# Fitting a helical minibinder to a DUF4258 protein

How can a small helical protein grip a surface that is partly greasy and partly charged? That is the problem posed by a DUF4258 domain-containing protein from the Parcubacteria group. Its site combines strands bearing hydrophobic and charged side chains with a helix rich in arginine.

Target sequence, possibly one domain of the protein: MIIFTNHALKRMRERKVSRAQVLETIKNPEIEIVEDGNIKLARRGFAGKSLEVAIENGGNKTIVITLYWL

Starting minibinder, 82 residues: MSEALREKARELDERAKAVMRALGGRDSEPAKELKQKVQNAIDMLADAQSYDADDEEDVRAAKIEVAQGQKAVDAFEEELRQ

Modelled complex:
Amino acid sequence: MIIFTNHALKRMRERKVSRAQVLETIKNPEIEIVEDGNIKLARRGFAGKSLEVAIENGGNKTIVITLYWL
Amino acid sequence: MSEALREKARELDERAKAVMRALGGRDSEPAKELKQKVQNAIDMLADAQSYDADDEEDVRAAKIEVAQGQKAVDAFEEELRQ
Repeated sequence: MIIFTNHALKRMRERKVSRAQVLETIKNPEIEIVEDGNIKLARRGFAGKSLEVAIENGGNKTIVITLYWL
Repeated sequence: MSEALREKARELDERAKAVMRALGGRDSEPAKELKQKVQNAIDMLADAQSYDADDEEDVRAAKIEVAQGQKAVDAFEEELRQ
């Protein structure tokens, strides 16, 4: 189950990132970086730009914390 | 703690803008690509400067964004030296 915080939804609007792009990055990342606190940075390319999505995995939930173009 | 995070975001923003100025009117493909990456970092860092310190989700996101901004700006400055 993937949950978007209100902050993440705001960033998606501001940065013109679709829900599909976020989900694809999470499900099929090209690069994953594991950070402290059950946080992962998932990265995937779209039309010449790379999207990075910061997620937290906690049991049966994946929380989208933030996202940005690289 | 939250003041330190904003100050770091401001420092990185200033450094990113300096990189953009150093790139100037260069229009090679590598320069265009770097300019886009620098602009993306500037946009991200501007948002990270305005986080609500009383909102745990904002603080958490801002910490991640500033850490990524640090890595990005370091890489931009290194690329300019090449």

None of these binders has been made or assayed, so all structures and binding effects are computed. Every edit is to the binder, which meets the target with its second and third helices.

## The central contacts

What happens when the starting design takes K37D+A61K+I64A? The result is a large predicted loss, with no reliable pose. Originally, binder Lys37 grazes target Leu70, Ala61 rests against target His7 and Thr66, and Ile64 lies on target Ala54 and Ile65. Crowding at 61 or lost hydrophobic surface at 64 could be responsible, but the edits cannot be separated.

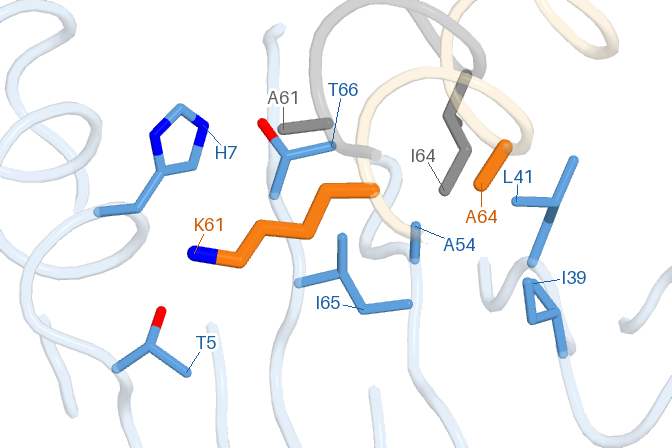
I64A and A61K near target His7, Ala54, Ile65 and Thr66, with old side chains gray, new ones orange and target residues blue. Only one of the repeated predictions is pictured each time, with dashes for its possible hydrogen bonds; some don't hold up in repeat predictions, and the text doesn't count them.

How does N40M+M44V+Q68I fare? It scores far below the start and cannot be placed with confidence. Binder Asn40 had packed against target Trp69 and Leu70 and hydrogen-bonded to the Leu70 backbone, a bond methionine's side chain cannot reproduce. Binder Met44 and Gln68 both touched target Tyr68, which shorter, branched replacements may struggle to reach.

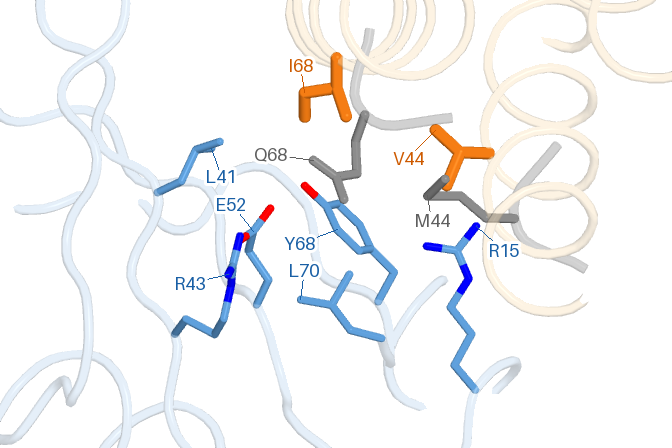
Q68I and M44V beside target Tyr68 and Leu70.

What does E65M do alone? It is predicted to impair binding. Glu65, on the binder's third helix, forms salt bridges with target Arg11 and Arg15, hydrogen-bonds to Thr66 and packs against Thr66 and Tyr68. Methionine keeps only the Tyr68 contact, suggesting that the carboxylate matters here.

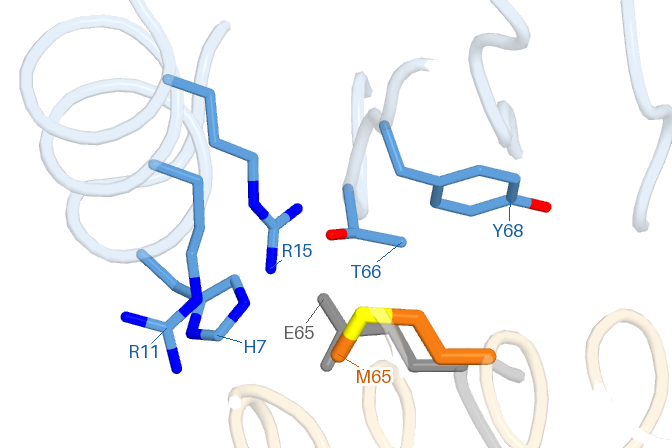
E65M among target Arg11, Arg15, Thr66 and Tyr68.

And M44A+R60Q+E65F? This variant is far inferior by the score, and its pose is uncertain. It removes the same carboxylate, shortens the side chain covering target Tyr68 and neutralizes binder Arg60, which paired with target Glu56. The previous variant makes position 65 a suspect, though all three edits may contribute.

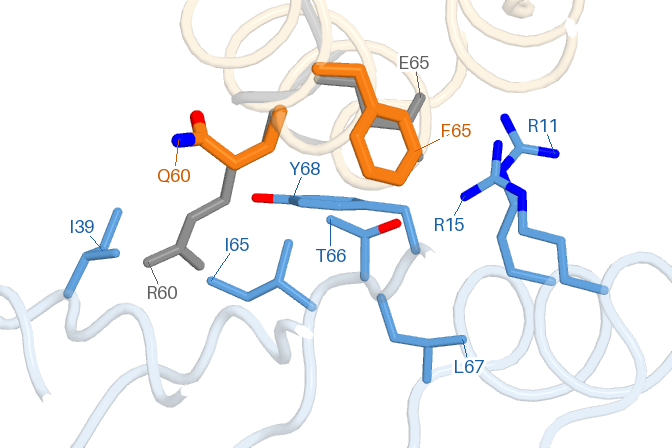
E65F and R60Q, with the variant laid onto the earlier design's pose, near target Arg11, Arg15, Ile65 and Tyr68.

## The charged rim

What follows from K37D+A48R, both on the second helix? The pair is predicted to diminish binding. Binder Ala48 only brushed target Arg11, and arginine now puts a like charge beside it. Binder Asp37 makes no lasting contact, and Asn40 leaves target Trp69. Repulsion is a plausible cause, but is not isolated.

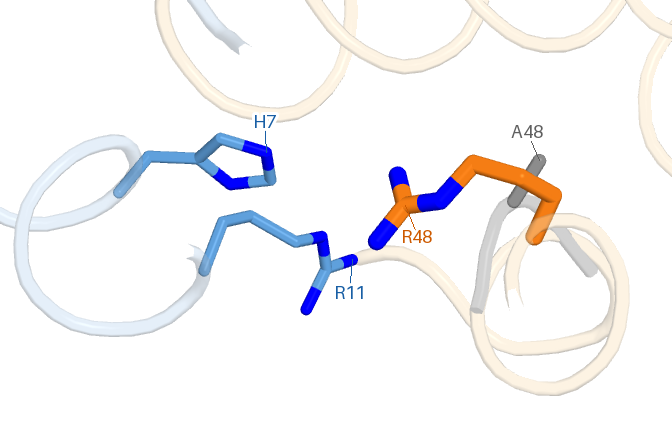
A48R near target His7 and Arg11.

Does R60A change the picture? It scores about level with the start, which remains the best design so far. The binder gives up its salt bridge to target Glu56 and its packing on Glu56 and Ile65, leaving alanine just skimming Ile65. That bridge appears dispensable, perhaps because water competes well for the charges.

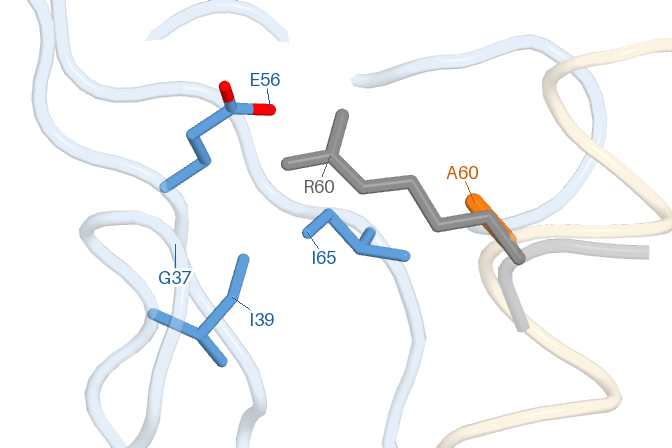
R60A near target Glu56 and Ile65.

## The strand face and Leu70

Where does M44L+I64V+Q68R land? It brings a predicted gain and becomes the best design so far. Binder Leu44 keeps the contact with target Tyr68, while Val64 trades target Ala54 and Ile65 for Thr66. Binder Arg68 preserves the packing on target Tyr68 and Leu70, although it lies near the like-charged Arg43. Elsewhere, binder Glu65 adds a hydrogen bond to target His7, while Asn40 and Ala61 lose their packing on target Trp69 and Thr66, respectively. These mixed changes offer no single explanation.

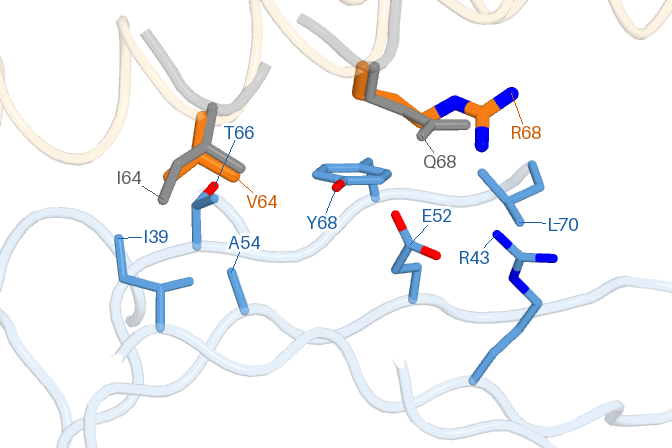
I64V and Q68R near target Arg43, Ala54, Thr66, Tyr68 and Leu70.

What about adding A41M+V64I to that design? This is predicted to boost binding, and both edits carry forward. Binder Met41 reaches target Leu70, where alanine had no steady contact. The restored Ile64 spreads over target Ile39, Ala54, Ile65 and Thr66. Binder Ala61 also regains target Thr66, and Arg68 forms a salt bridge with target Glu52. Fuller hydrophobic coverage and the new charge pair probably both help.

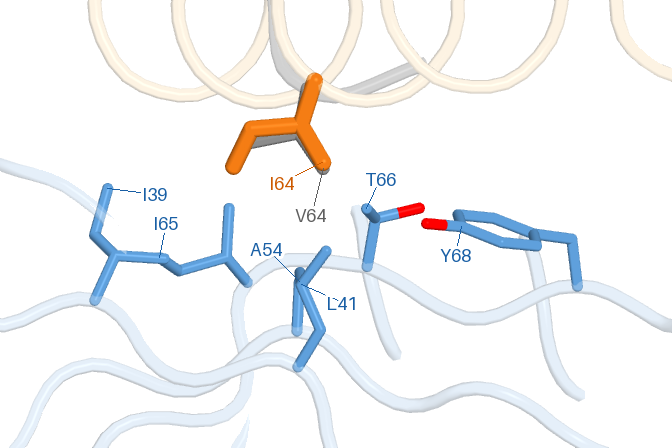
V64I among target Ile39, Ala54, Ile65 and Thr66.

How do the two leucines of M41L+R68L compare? They score far below the best design so far. Binder Leu41 no longer reaches target Leu70. Binder Leu68 still packs on target Tyr68 and Leu70, but cannot pair with Glu52. Binder Asn40 also loses its hydrogen bond to the target backbone, and Ile64 leaves target Ile39. Reach and charge seem to matter beyond greasiness.

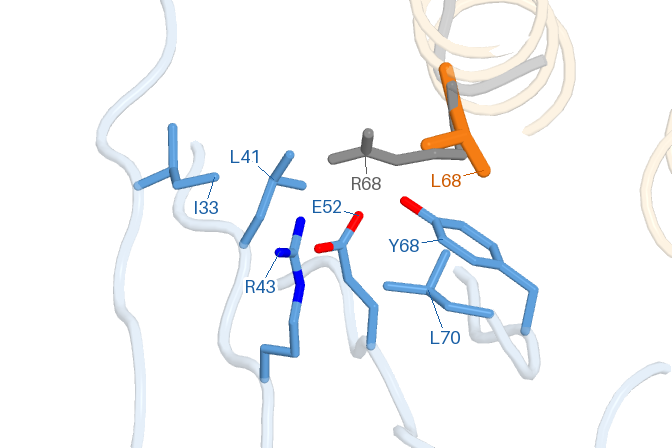
R68L near target Arg43, Glu52, Tyr68 and Leu70.

What is the effect of L44Y? A large predicted loss follows from this one edit. The tyrosine keeps leucine's contact with target Tyr68 and adds Arg15, and binder Asp47 gains a backbone hydrogen bond with target Arg11. However, Asp47 loses its salt bridge to Arg15, and binder Asn40 and Met41 lose their hydrogen bond and packing, respectively, at target Leu70. The bulky ring probably displaces the second helix.

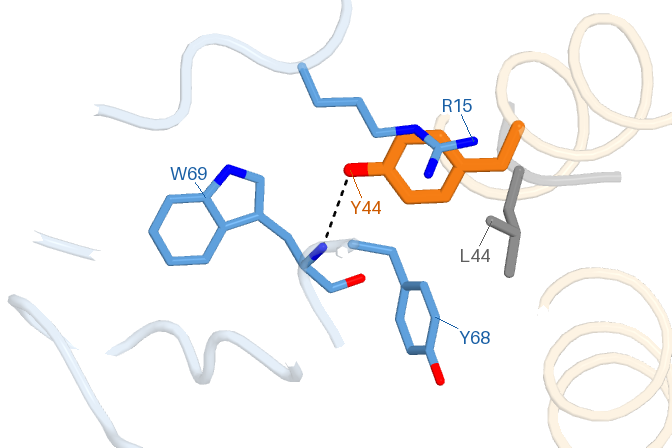
L44Y beside target Arg15, Tyr68 and Trp69.

## Along the third helix

What comes of E57A+E65M+R68I? The variant is far inferior by the score, with no dependable pose. Binder Glu57 had rested on target Thr5, Glu65 had bridged target Arg11 and Arg15, and Arg68 had paired with target Glu52. E65M was already unfavorable alone, and stripping further charges may compound it.

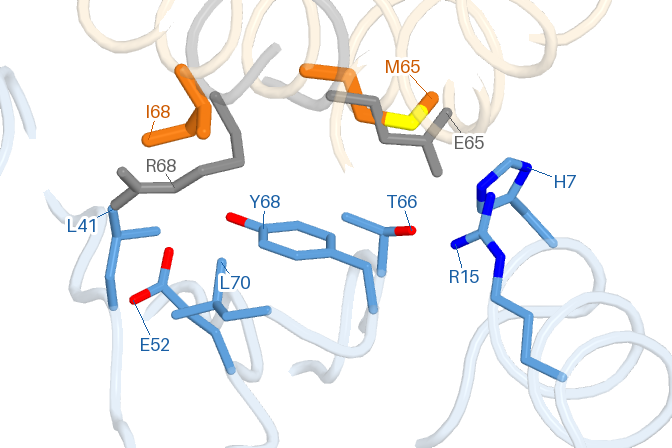
R68I and E65M near target Arg15, Glu52, Thr66 and Tyr68.

What if the charges are rearranged by R60E+I64K+R68I? This is predicted to impair binding severely, and no convincing pose emerges. In the previous arrangement, binder Glu60 would face the like-charged target Glu56, Lys64 would bring a charge onto the hydrophobic patch around target Ile65, and Ile68 could not pair with target Glu52. Any of these could contribute.

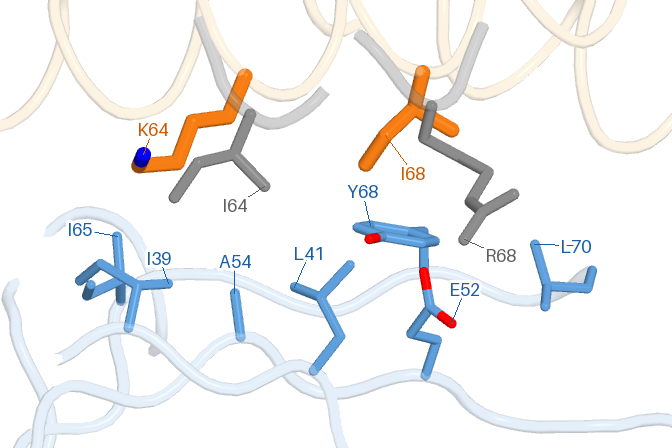
R68I and I64K near target Ile39, Glu52, Ala54, Ile65 and Tyr68.

How does M41H+A61Y+E65D turn out? It scores far below the best design so far, again without a settled pose. Histidine is more polar than the methionine touching target Leu70, and tyrosine may not fit where alanine meets target His7 and Thr66. Aspartate keeps glutamate's charge but may fall short of the target arginines. The individual effects are unknown.

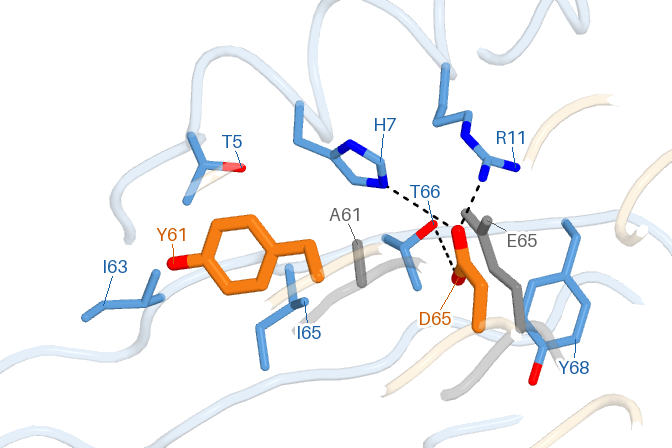
E65D and A61Y near target His7, Arg11, Thr66 and Tyr68.

## The interface margins and the Ile65 patch

What does A48N do on the second helix? It is predicted to improve binding and is kept. Like alanine, the neutral asparagine only grazes target Arg11, and binder Ile64 loses its contact with target Thr66. The contacts do not explain the gain.

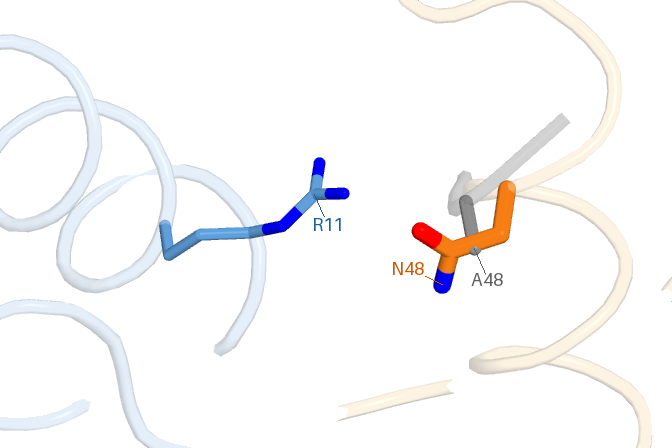
A48N beside target Arg11.

And E33K+K37Q+K63P on top of that? The variant is superior by the score, so all three edits stay. Binder Gln37 packs against target Leu70, which lysine only brushed, and Lys33 just reaches target Gly48, where glutamate had no steady contact. Position 63, in the third helix, has no lasting target contact before or after. Closer packing on Leu70 may help, but proline usually disturbs helices, and nothing shows that it is useful here.

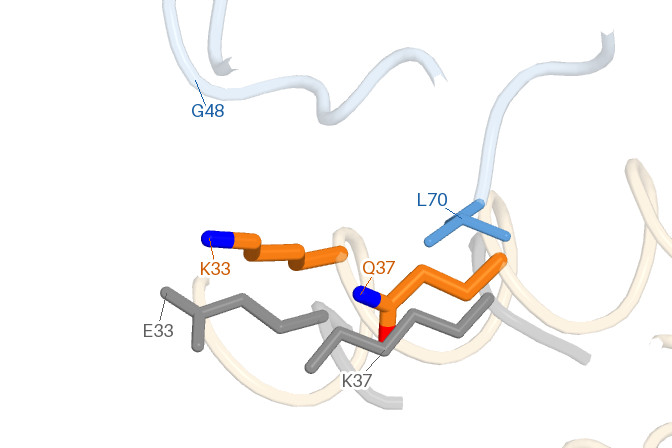
K37Q and E33K near target Gly48 and Leu70.

Does the isomer swap I64L matter? The predicted binding is essentially unchanged, and isoleucine stays. Binder Leu64 keeps the contact with target Ile65 but loses Ala54, suggesting some latitude in the shape of this hydrophobic side chain.

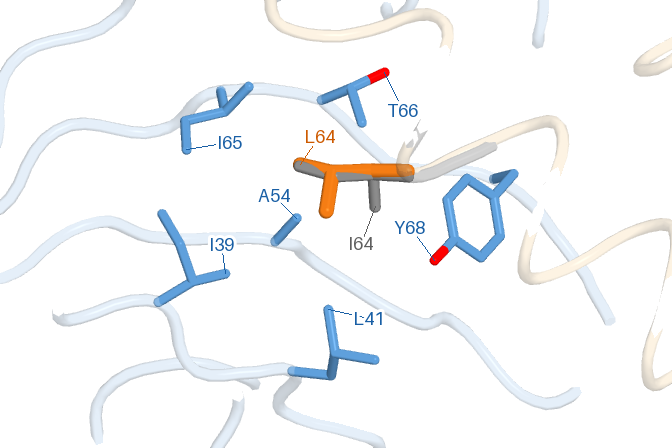
I64L near target Ala54 and Ile65.

## What the target asks of a binder

The best design overall carries E33K+K37Q+A41M+M44L+A48N+K63P+Q68R. It scores far above the start, and its interface is predicted with confidence.

Its sequence: MSEALREKARELDERAKAVMRALGGRDSEPAKKLKQQVQNMIDLLADNQSYDADDEEDVRAAPIEVARGQKAVDAFEEELRQ

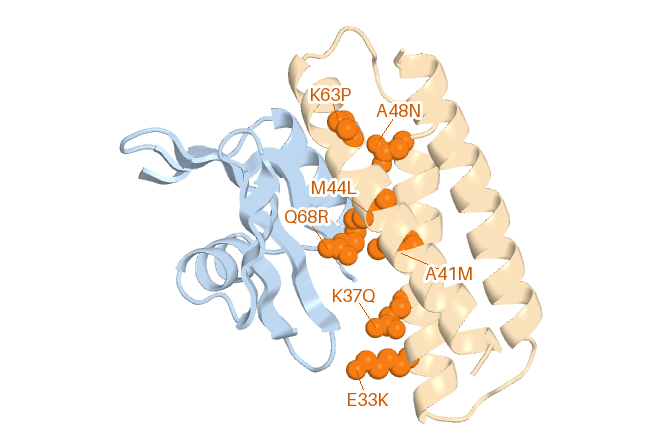
The whole final complex, with the target pale blue, the binder pale orange and side chains that differ from the start as orange spheres.

The predictions favor a hydrophobic center flanked by matched charges. On the binder's third helix, the clearest preference is for glutamate at 65, facing target Arg11 and Arg15. Isoleucine or leucine suits 64, against target Ile65. Small Ala61 against target His7 and Thr66, and Arg68 lying across target Tyr68 and Leu70 to reach Glu52, also look favorable, though neither was varied alone. Binder Arg60 can give way to alanine at little predicted cost.

On the second helix, the favored arrangement has Leu44 on target Tyr68, Gln37 and Met41 against target Leu70, and Asn40 bonded to the Leu70 backbone. Binder Asp47 pairs with target Arg15, and neutral asparagine suits 48.

The predictions argue most directly against tyrosine at 44 and methionine at 65. With less certainty, since these edits came in combinations, they also disfavor bulk at 61, alanine or lysine at 64, isoleucine or leucine at 68, aspartate at 37, and a positive charge at 48 beside target Arg11.